User: The target is a cyclophilin TM1367-like domain-containing protein from Candidatus Bathyarchaeota.

Target sequence: MSLSRFKVLFEFENGVKVYGELSKIYAPNTVNKLINRLPLDGRVESKDGWLYFIIDHRLSPEKPRRTCEPGWIAYWPLGKAICLFYRSVSLSSPVNRIGDLSSGFEVLAEIPSGTRVRVRTV

Starting nanobody, numbered sequentially along the chain: QVQLQESGGGLVQPGGSLRLSCAASGFTFSEKMMYWVRQAPEKGLEWVSTILSDGSQTYYADSVKGRFTVSRDNAKNTLYLQMNSLKPEDAAQYYCAKGNPGGGSLQMLYRGQGTQVTVSS

Backbone model:
């Protein structure tokens, strides 16, 4: 129970760093499985208001949401990806909310597609 | 046509300082995050610094943190790198760079021709 939240760092190969926190309160099964696999690496796919990177781990939907808010960290079951949101976004397939980004995540809008990223506990 | 032209390199003694400049044209400079990268002989490309499009945040490789300062003047379409306390290991060809569409890998960045920095006693 004391390990229900996990501080994480997203490190981009262009030097950008964005902090966040995964929380079991949103999606306990998803968060538990992801935490056991950190660190994870991927390549950014930048979209309008969000970005994602494929982690190639299939996890089931958990409290799925289609409307996502700025500062969300989510897992996307269909895409096998971790998603980071910096604006409100409506998606055609749902995601599991798994955490929150810290302040300063607006920089995500400037991260180009193809940028390498690593997420790890801190 | 994107053009990046670096200048300000030269020979300097250890502990010395240099200020690099990069003149940019052919794109909306004020809307792009910009990079400094460097390459020493027989080595791969090494990321040095990143600056956001509005200059509000800067990032540095651990090897240069505290010694180098990146800045930009969006009115003049110019990127700068102030290099202080230079060390022999800083000797390299320095490039100003931007990302290409779909190519965020540092190896795939659009870069200028570079400017040489040599550090020797």

All structures and binding outcomes here are computed predictions, not measurements.

What does G104->F in the binder's CDR3 do?

Reply: It is predicted to strengthen binding greatly, and it is carried forward. Glycine makes a backbone hydrogen bond with target S113, whereas phenylalanine lies against target E13 and N14. Binder Y59 also gains contact with target K17, while binder W47 loses its hydrogen bond to target N14 and binder L106 leaves target E13. The surface covered by the ring probably outweighs those losses.

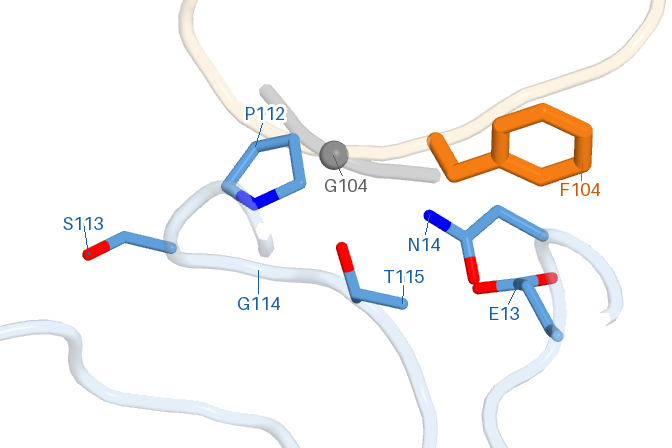
Binder G104->F, with the old residue gray, the new one orange, and target E13, N14 and P112 to T115 blue. In every panel, a dashed line is a polar contact in that particular model; the text counts only contacts that most of the models share.

User: What about S30->N with K32->G in CDR1?

Reply: The modelled interaction is essentially unchanged, so neither is kept. Binder position 30 has no stable contact either way, and G32 only grazes target E110. Binder G103 loses its backbone hydrogen bond to target S113, with no evident net cost.

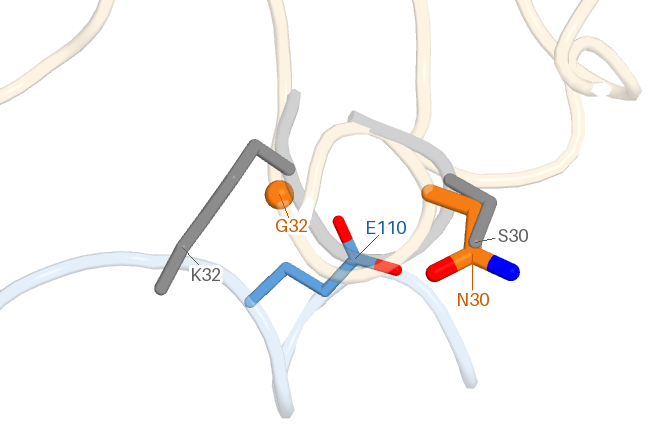
Binder S30->N and K32->G, with target E110.

User: And G103->I in CDR3?

Reply: This is predicted to weaken binding. The backbone hydrogen bond from glycine to target S113 gives way to faint contact with target P112 and S113. A branched side chain may restrict the loop shape that glycine allows.

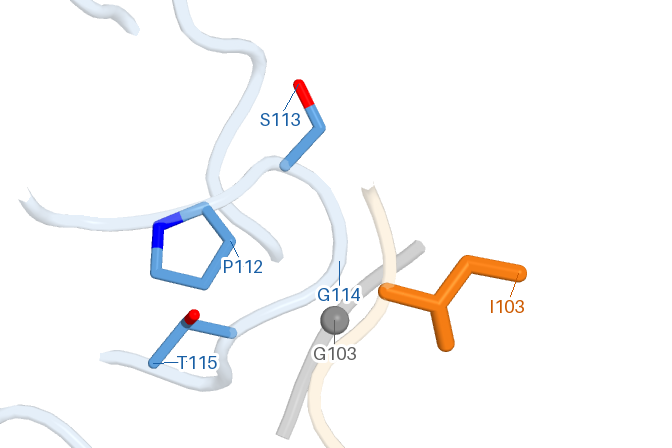
Binder G103->I, with target P112, S113, G114 and T115.

User: How does binder F104->S fare?

Reply: It is predicted to destabilize the complex sharply. Serine forms a backbone hydrogen bond with target S113, but the ring's contacts with target E13 and N14 disappear, and binder Y59 leaves target K17. The new bond apparently cannot replace that packing.

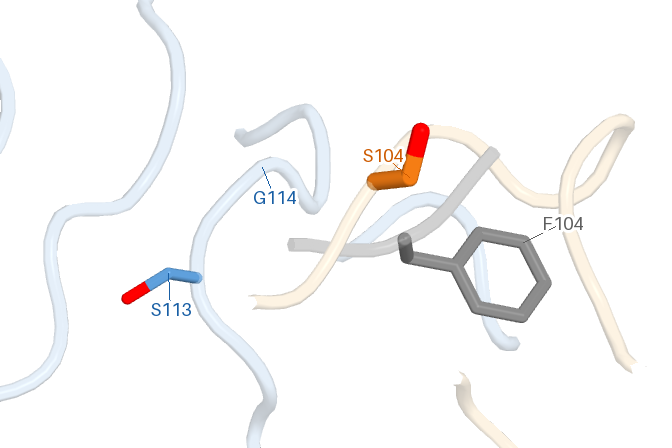
Binder F104->S near target S113 and G114, with the old binder laid onto the new pose.

User: And F104->N at the same position?

Reply: The modelled interaction gets much weaker. Asparagine only brushes target G114 instead of covering target E13 and N14. The losses spread: binder M33, Y59 and G103 give up contacts with target V16, K17 and S113, respectively, suggesting that the ring helps seat the whole binder.

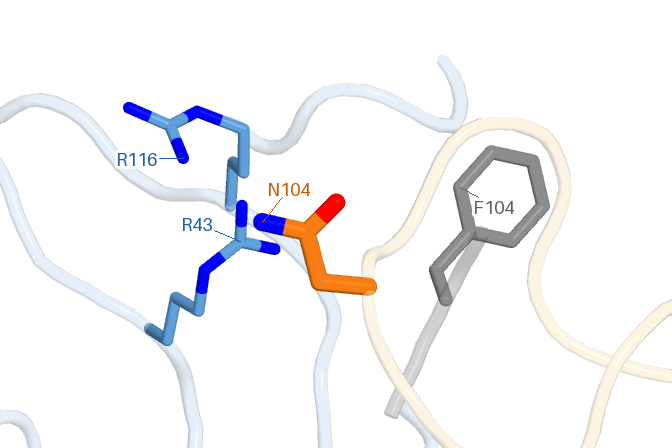
Binder F104->N with target R43 and R116, the old binder superimposed on the new pose.

User: What happens with Y35->L in CDR1?

Reply: Binding is predicted to weaken greatly. Tyrosine both rests against target N14 and hydrogen-bonds to it, while the shorter leucine has no hydroxyl and hardly reaches it. The same contacts of binder M33, Y59 and G103 are lost as in the previous step.

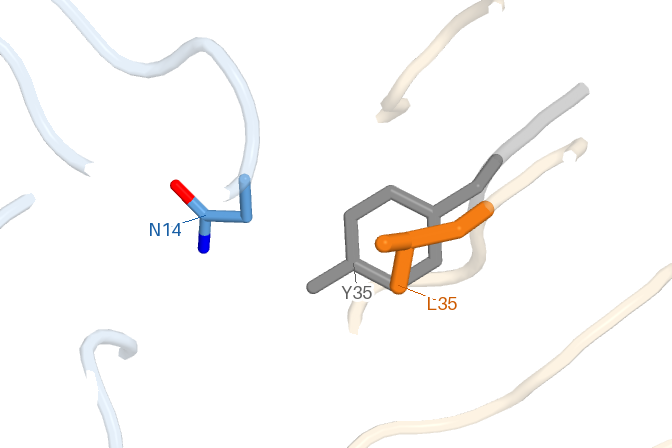
Binder Y35->L beside target N14.

User: What does Q57->A in CDR2 do?

Reply: It is predicted to destabilize the complex. Glutamine hydrogen-bonds to the backbone of the target's G104, which alanine's methyl group cannot do. Alanine finds no lasting contact, and binder Y59 loses target K17.

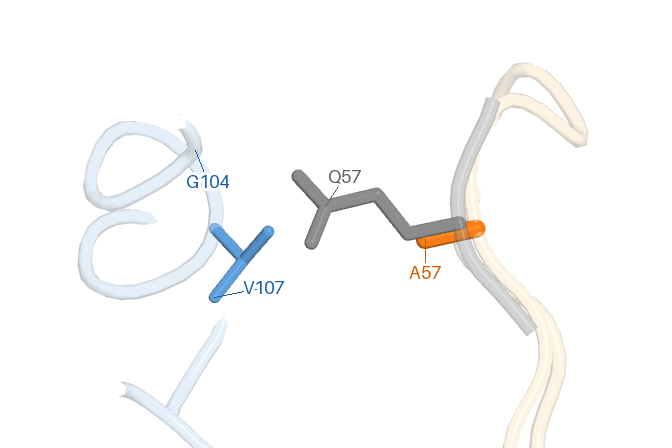
Binder Q57->A, with target G104 and V107.

User: How about binder F104->Y?

Reply: The modelled interaction gets weaker. Tyrosine keeps the contacts with target E13 and N14 and adds target T115, though binder Y59 again loses target K17. The contacts do not clearly explain the result; the added hydroxyl may be awkward to accommodate.

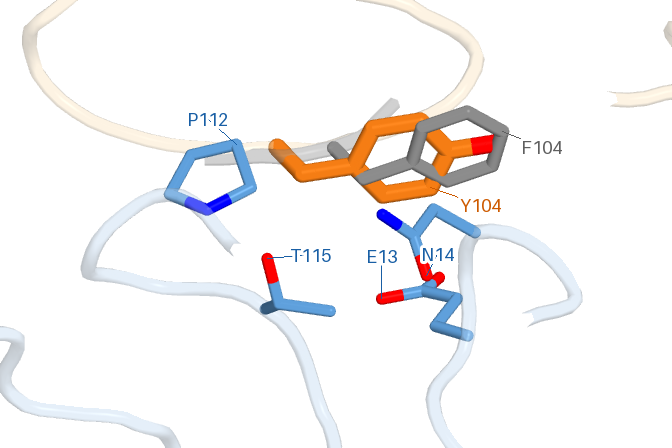
Binder F104->Y, with target E13, N14, P112 and T115.

User: What about K32->G in CDR1 with Y59->W in CDR2?

Reply: Together they are predicted to strengthen binding, and both join F104 in the best design so far. Tryptophan keeps tyrosine's contacts with target G15 and V16 and trades target K17 for V107, while binder G32 just skims target E110. The larger ring plausibly suits these valines. K32->G also appears in the earlier neutral pair, which points toward W59, but neither change is tested alone.

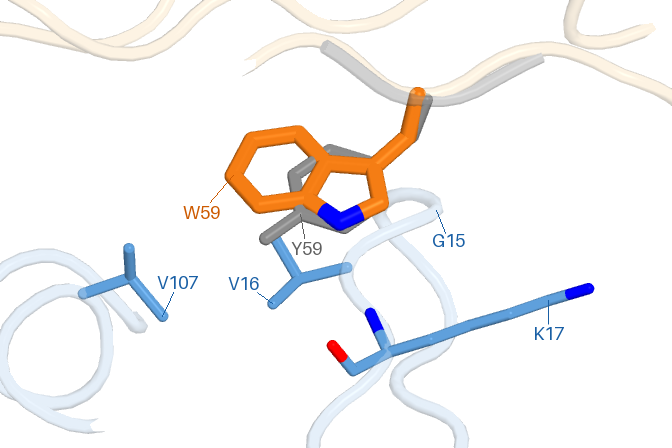
Binder Y59->W, with target G15, V16, K17 and V107.

User: And M33->R in CDR1 with P101->L in CDR3?

Reply: The pair is predicted to destabilize the complex severely. Beforehand, binder M33 sits against target V16 and E110, and binder P101 lightly touches target S113. The variant cannot be placed reliably, so its contacts are unknown. A charge beside the valine or a loosened CDR3 could be responsible.

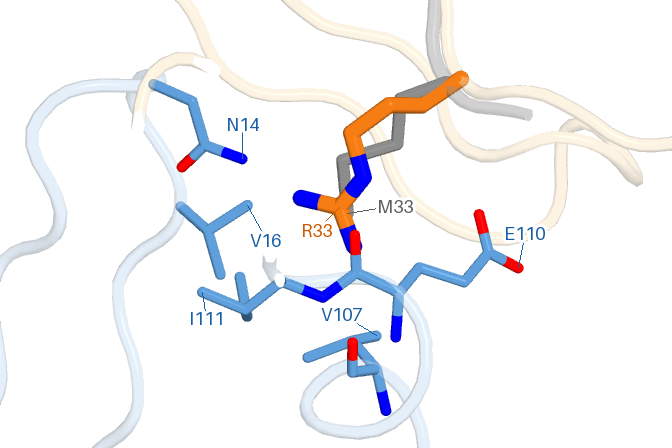
Binder M33->R laid onto the earlier design's pose, with target N14, V16, V107, E110 and I111.

User: What do binder Q57->T and F104->S do together?

Reply: They make the modelled interaction much weaker. In the best design so far, binder Q57 contacts target V107, and binder F104 covers target E13, N14 and T115. Threonine holds no stable contact, while serine touches target P112 and T115 and hydrogen-bonds to the latter. Either change may contribute, although F104->S alone is already costly in an earlier step.

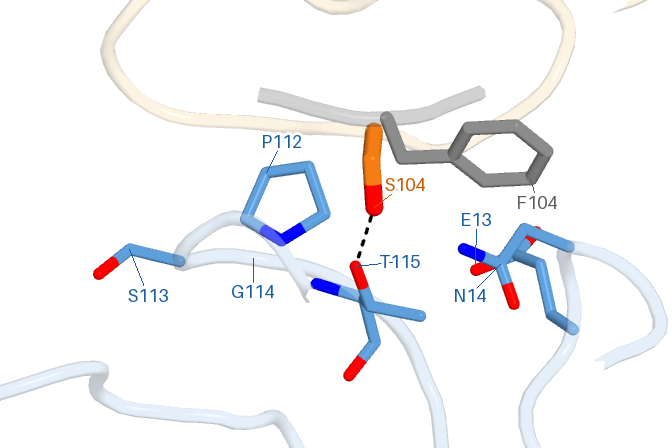
Binder F104->S, with target E13, N14 and P112 to T115.

User: How does G55->P in CDR2 fare?

Reply: It is predicted to weaken binding greatly. Glycine has no lasting target contact here, and the variant has no reliable placement, so contacts offer no explanation. Proline's rigid backbone may distort the CDR2 turn and displace neighbors that do meet the target.

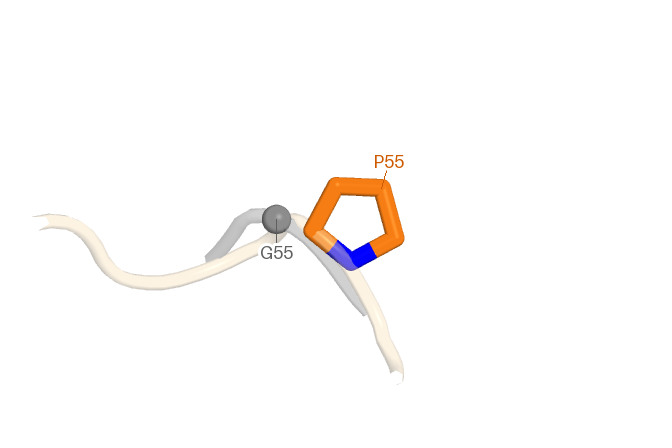
Binder G55->P, with no target residue close enough to draw.

User: What does binder F104->N do in this background?

Reply: Again the complex is predicted to be strongly destabilized. Close packing against target E13, N14 and T115 becomes glancing contact with target E13, S113 and T115. Binder Y35 also loses its hydrogen bond to target N14. Binder K65 is no longer near the similarly charged target K17, but any relief seems insufficient.

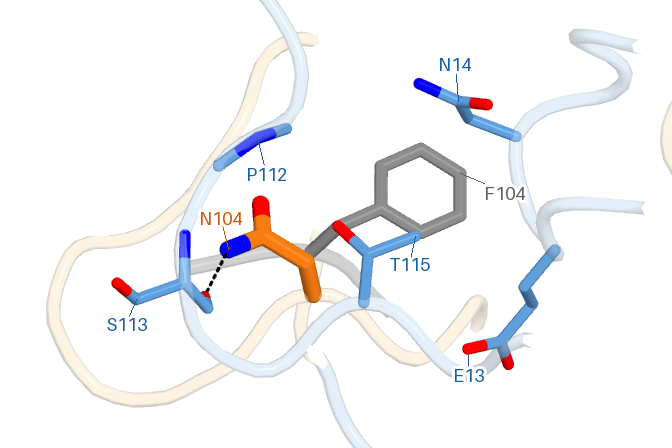
Binder F104->N, with target E13, N14, P112, S113 and T115.

User: And N100->V in CDR3?

Reply: Predicted binding stays about the same, so asparagine remains. It only grazes target P112, and valine makes no stable contact, so there seems to be little to lose.

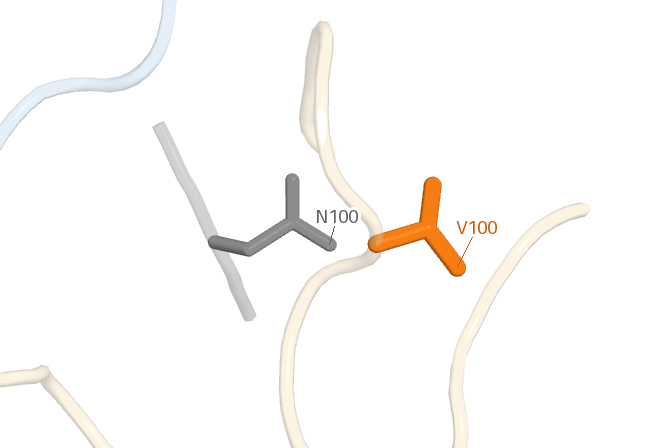
Binder N100->V, with the old binder laid onto the new pose and no target residue near enough to draw.

User: What about S53->K in CDR2 with G102->H in CDR3?

Reply: The modelled interaction gets far weaker. Serine hydrogen-bonds to target E110 through both backbone and side chain, and lysine replaces those bonds with packing and a salt bridge. Histidine loses glycine's slight contact with target S113. The glutamate may prefer serine's close hydrogen bonds to a flexible opposite charge, but the two changes cannot be separated.

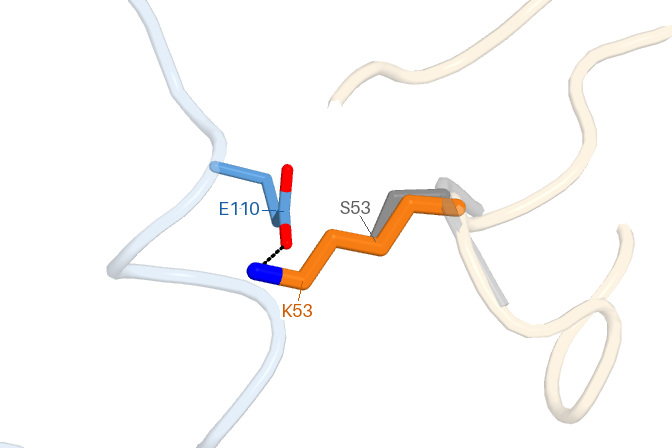
Binder S53->K beside target E110.

User: What does M33->L in CDR1 do?

Reply: It is predicted to stabilize the complex and joins the best design so far. Leucine gives up methionine's contact with target V16 but stays against target E110 and adds a backbone hydrogen bond to it. Binder Q57 now touches target G104 and hydrogen-bonds to its backbone, and binder W59 bonds to the backbone of target K17. The more compact side chain may let the surfaces settle together.

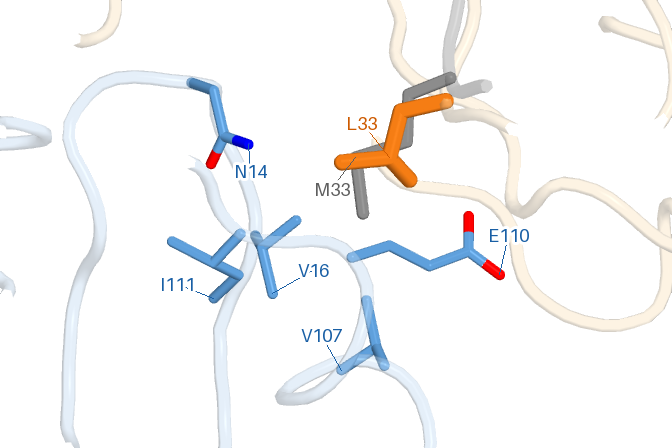
Binder M33->L, with target N14, V16, V107, E110 and I111.

User: And binder Y35->F with W59->D?

Reply: This pair is predicted to weaken binding drastically. No dependable arrangement emerges, so the reasons are inferred. Phenylalanine lacks the hydroxyl that bonds to target N14, and aspartate puts a small charged group where tryptophan spans target G15, V16, K17 and V107. Either or both could account for the loss.

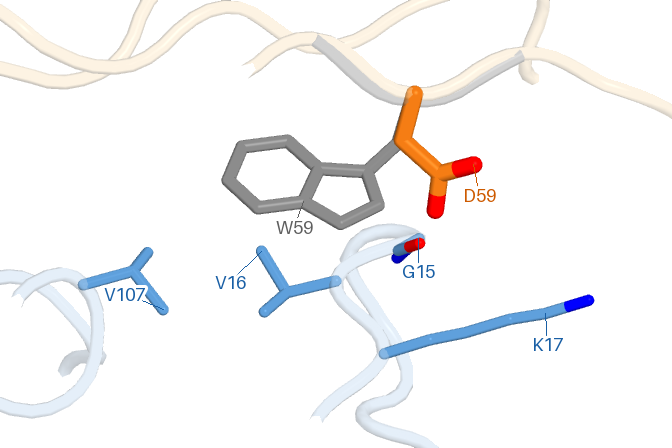
Binder W59->D laid onto the earlier design's pose, with target G15, V16, K17 and V107.

User: Which design is best overall, and what does this target want from a binder?

Reply: The best carries K32->G, M33->L, Y59->W and G104->F, and is predicted to bind far more strongly than the starting nanobody, with a confidently modelled interface.

Final sequence: QVQLQESGGGLVQPGGSLRLSCAASGFTFSEGLMYWVRQAPEKGLEWVSTILSDGSQTWYADSVKGRFTVSRDNAKNTLYLQMNSLKPEDAAQYYCAKGNPGGFSLQMLYRGQGTQVTVSS

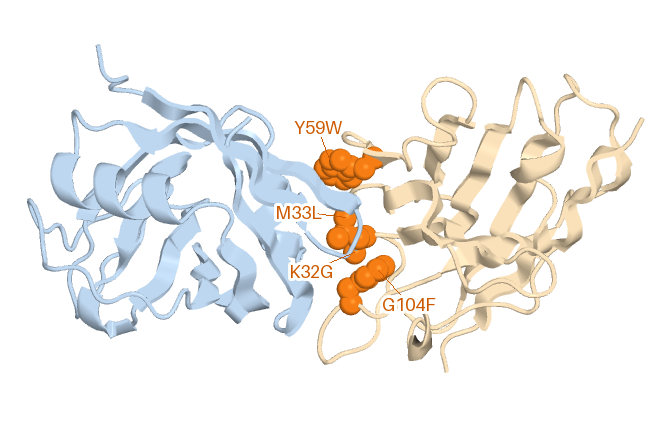
The final complex, with the target pale blue, the binder pale orange and the side chains that differ from the start as orange spheres.

The predictions favor aromatic rings along the target stretch from E13 to K17. Phenylalanine at binder position 104 has the clearest support: it covers target E13, N14 and T115, beating tyrosine and far surpassing glycine, serine and asparagine. Binder W59 spans target G15 to K17 and V107, though its benefit is seen only alongside K32->G.

Around these rings, the predictions favor well-placed hydrogen bonds. Binder Y35 and T50 engage target N14, binder L33 and S53 hold target E110, and binder Q57 and G103 reach the backbones of target G104 and S113, respectively. That suggests keeping tyrosine at binder position 35, a compact hydrophobic residue at 33, small hydroxyl-bearing residues at 50 and 53, and a longer polar one at 57.

They disfavor shrinking binder F104, Y35 or Q57, and replacing the loop glycines at binder 55 and 103 with proline and isoleucine, respectively. Charged residues at binder 33, 53 and 59 also look risky, even opposite the acidic target E110, although each appears only with a second change.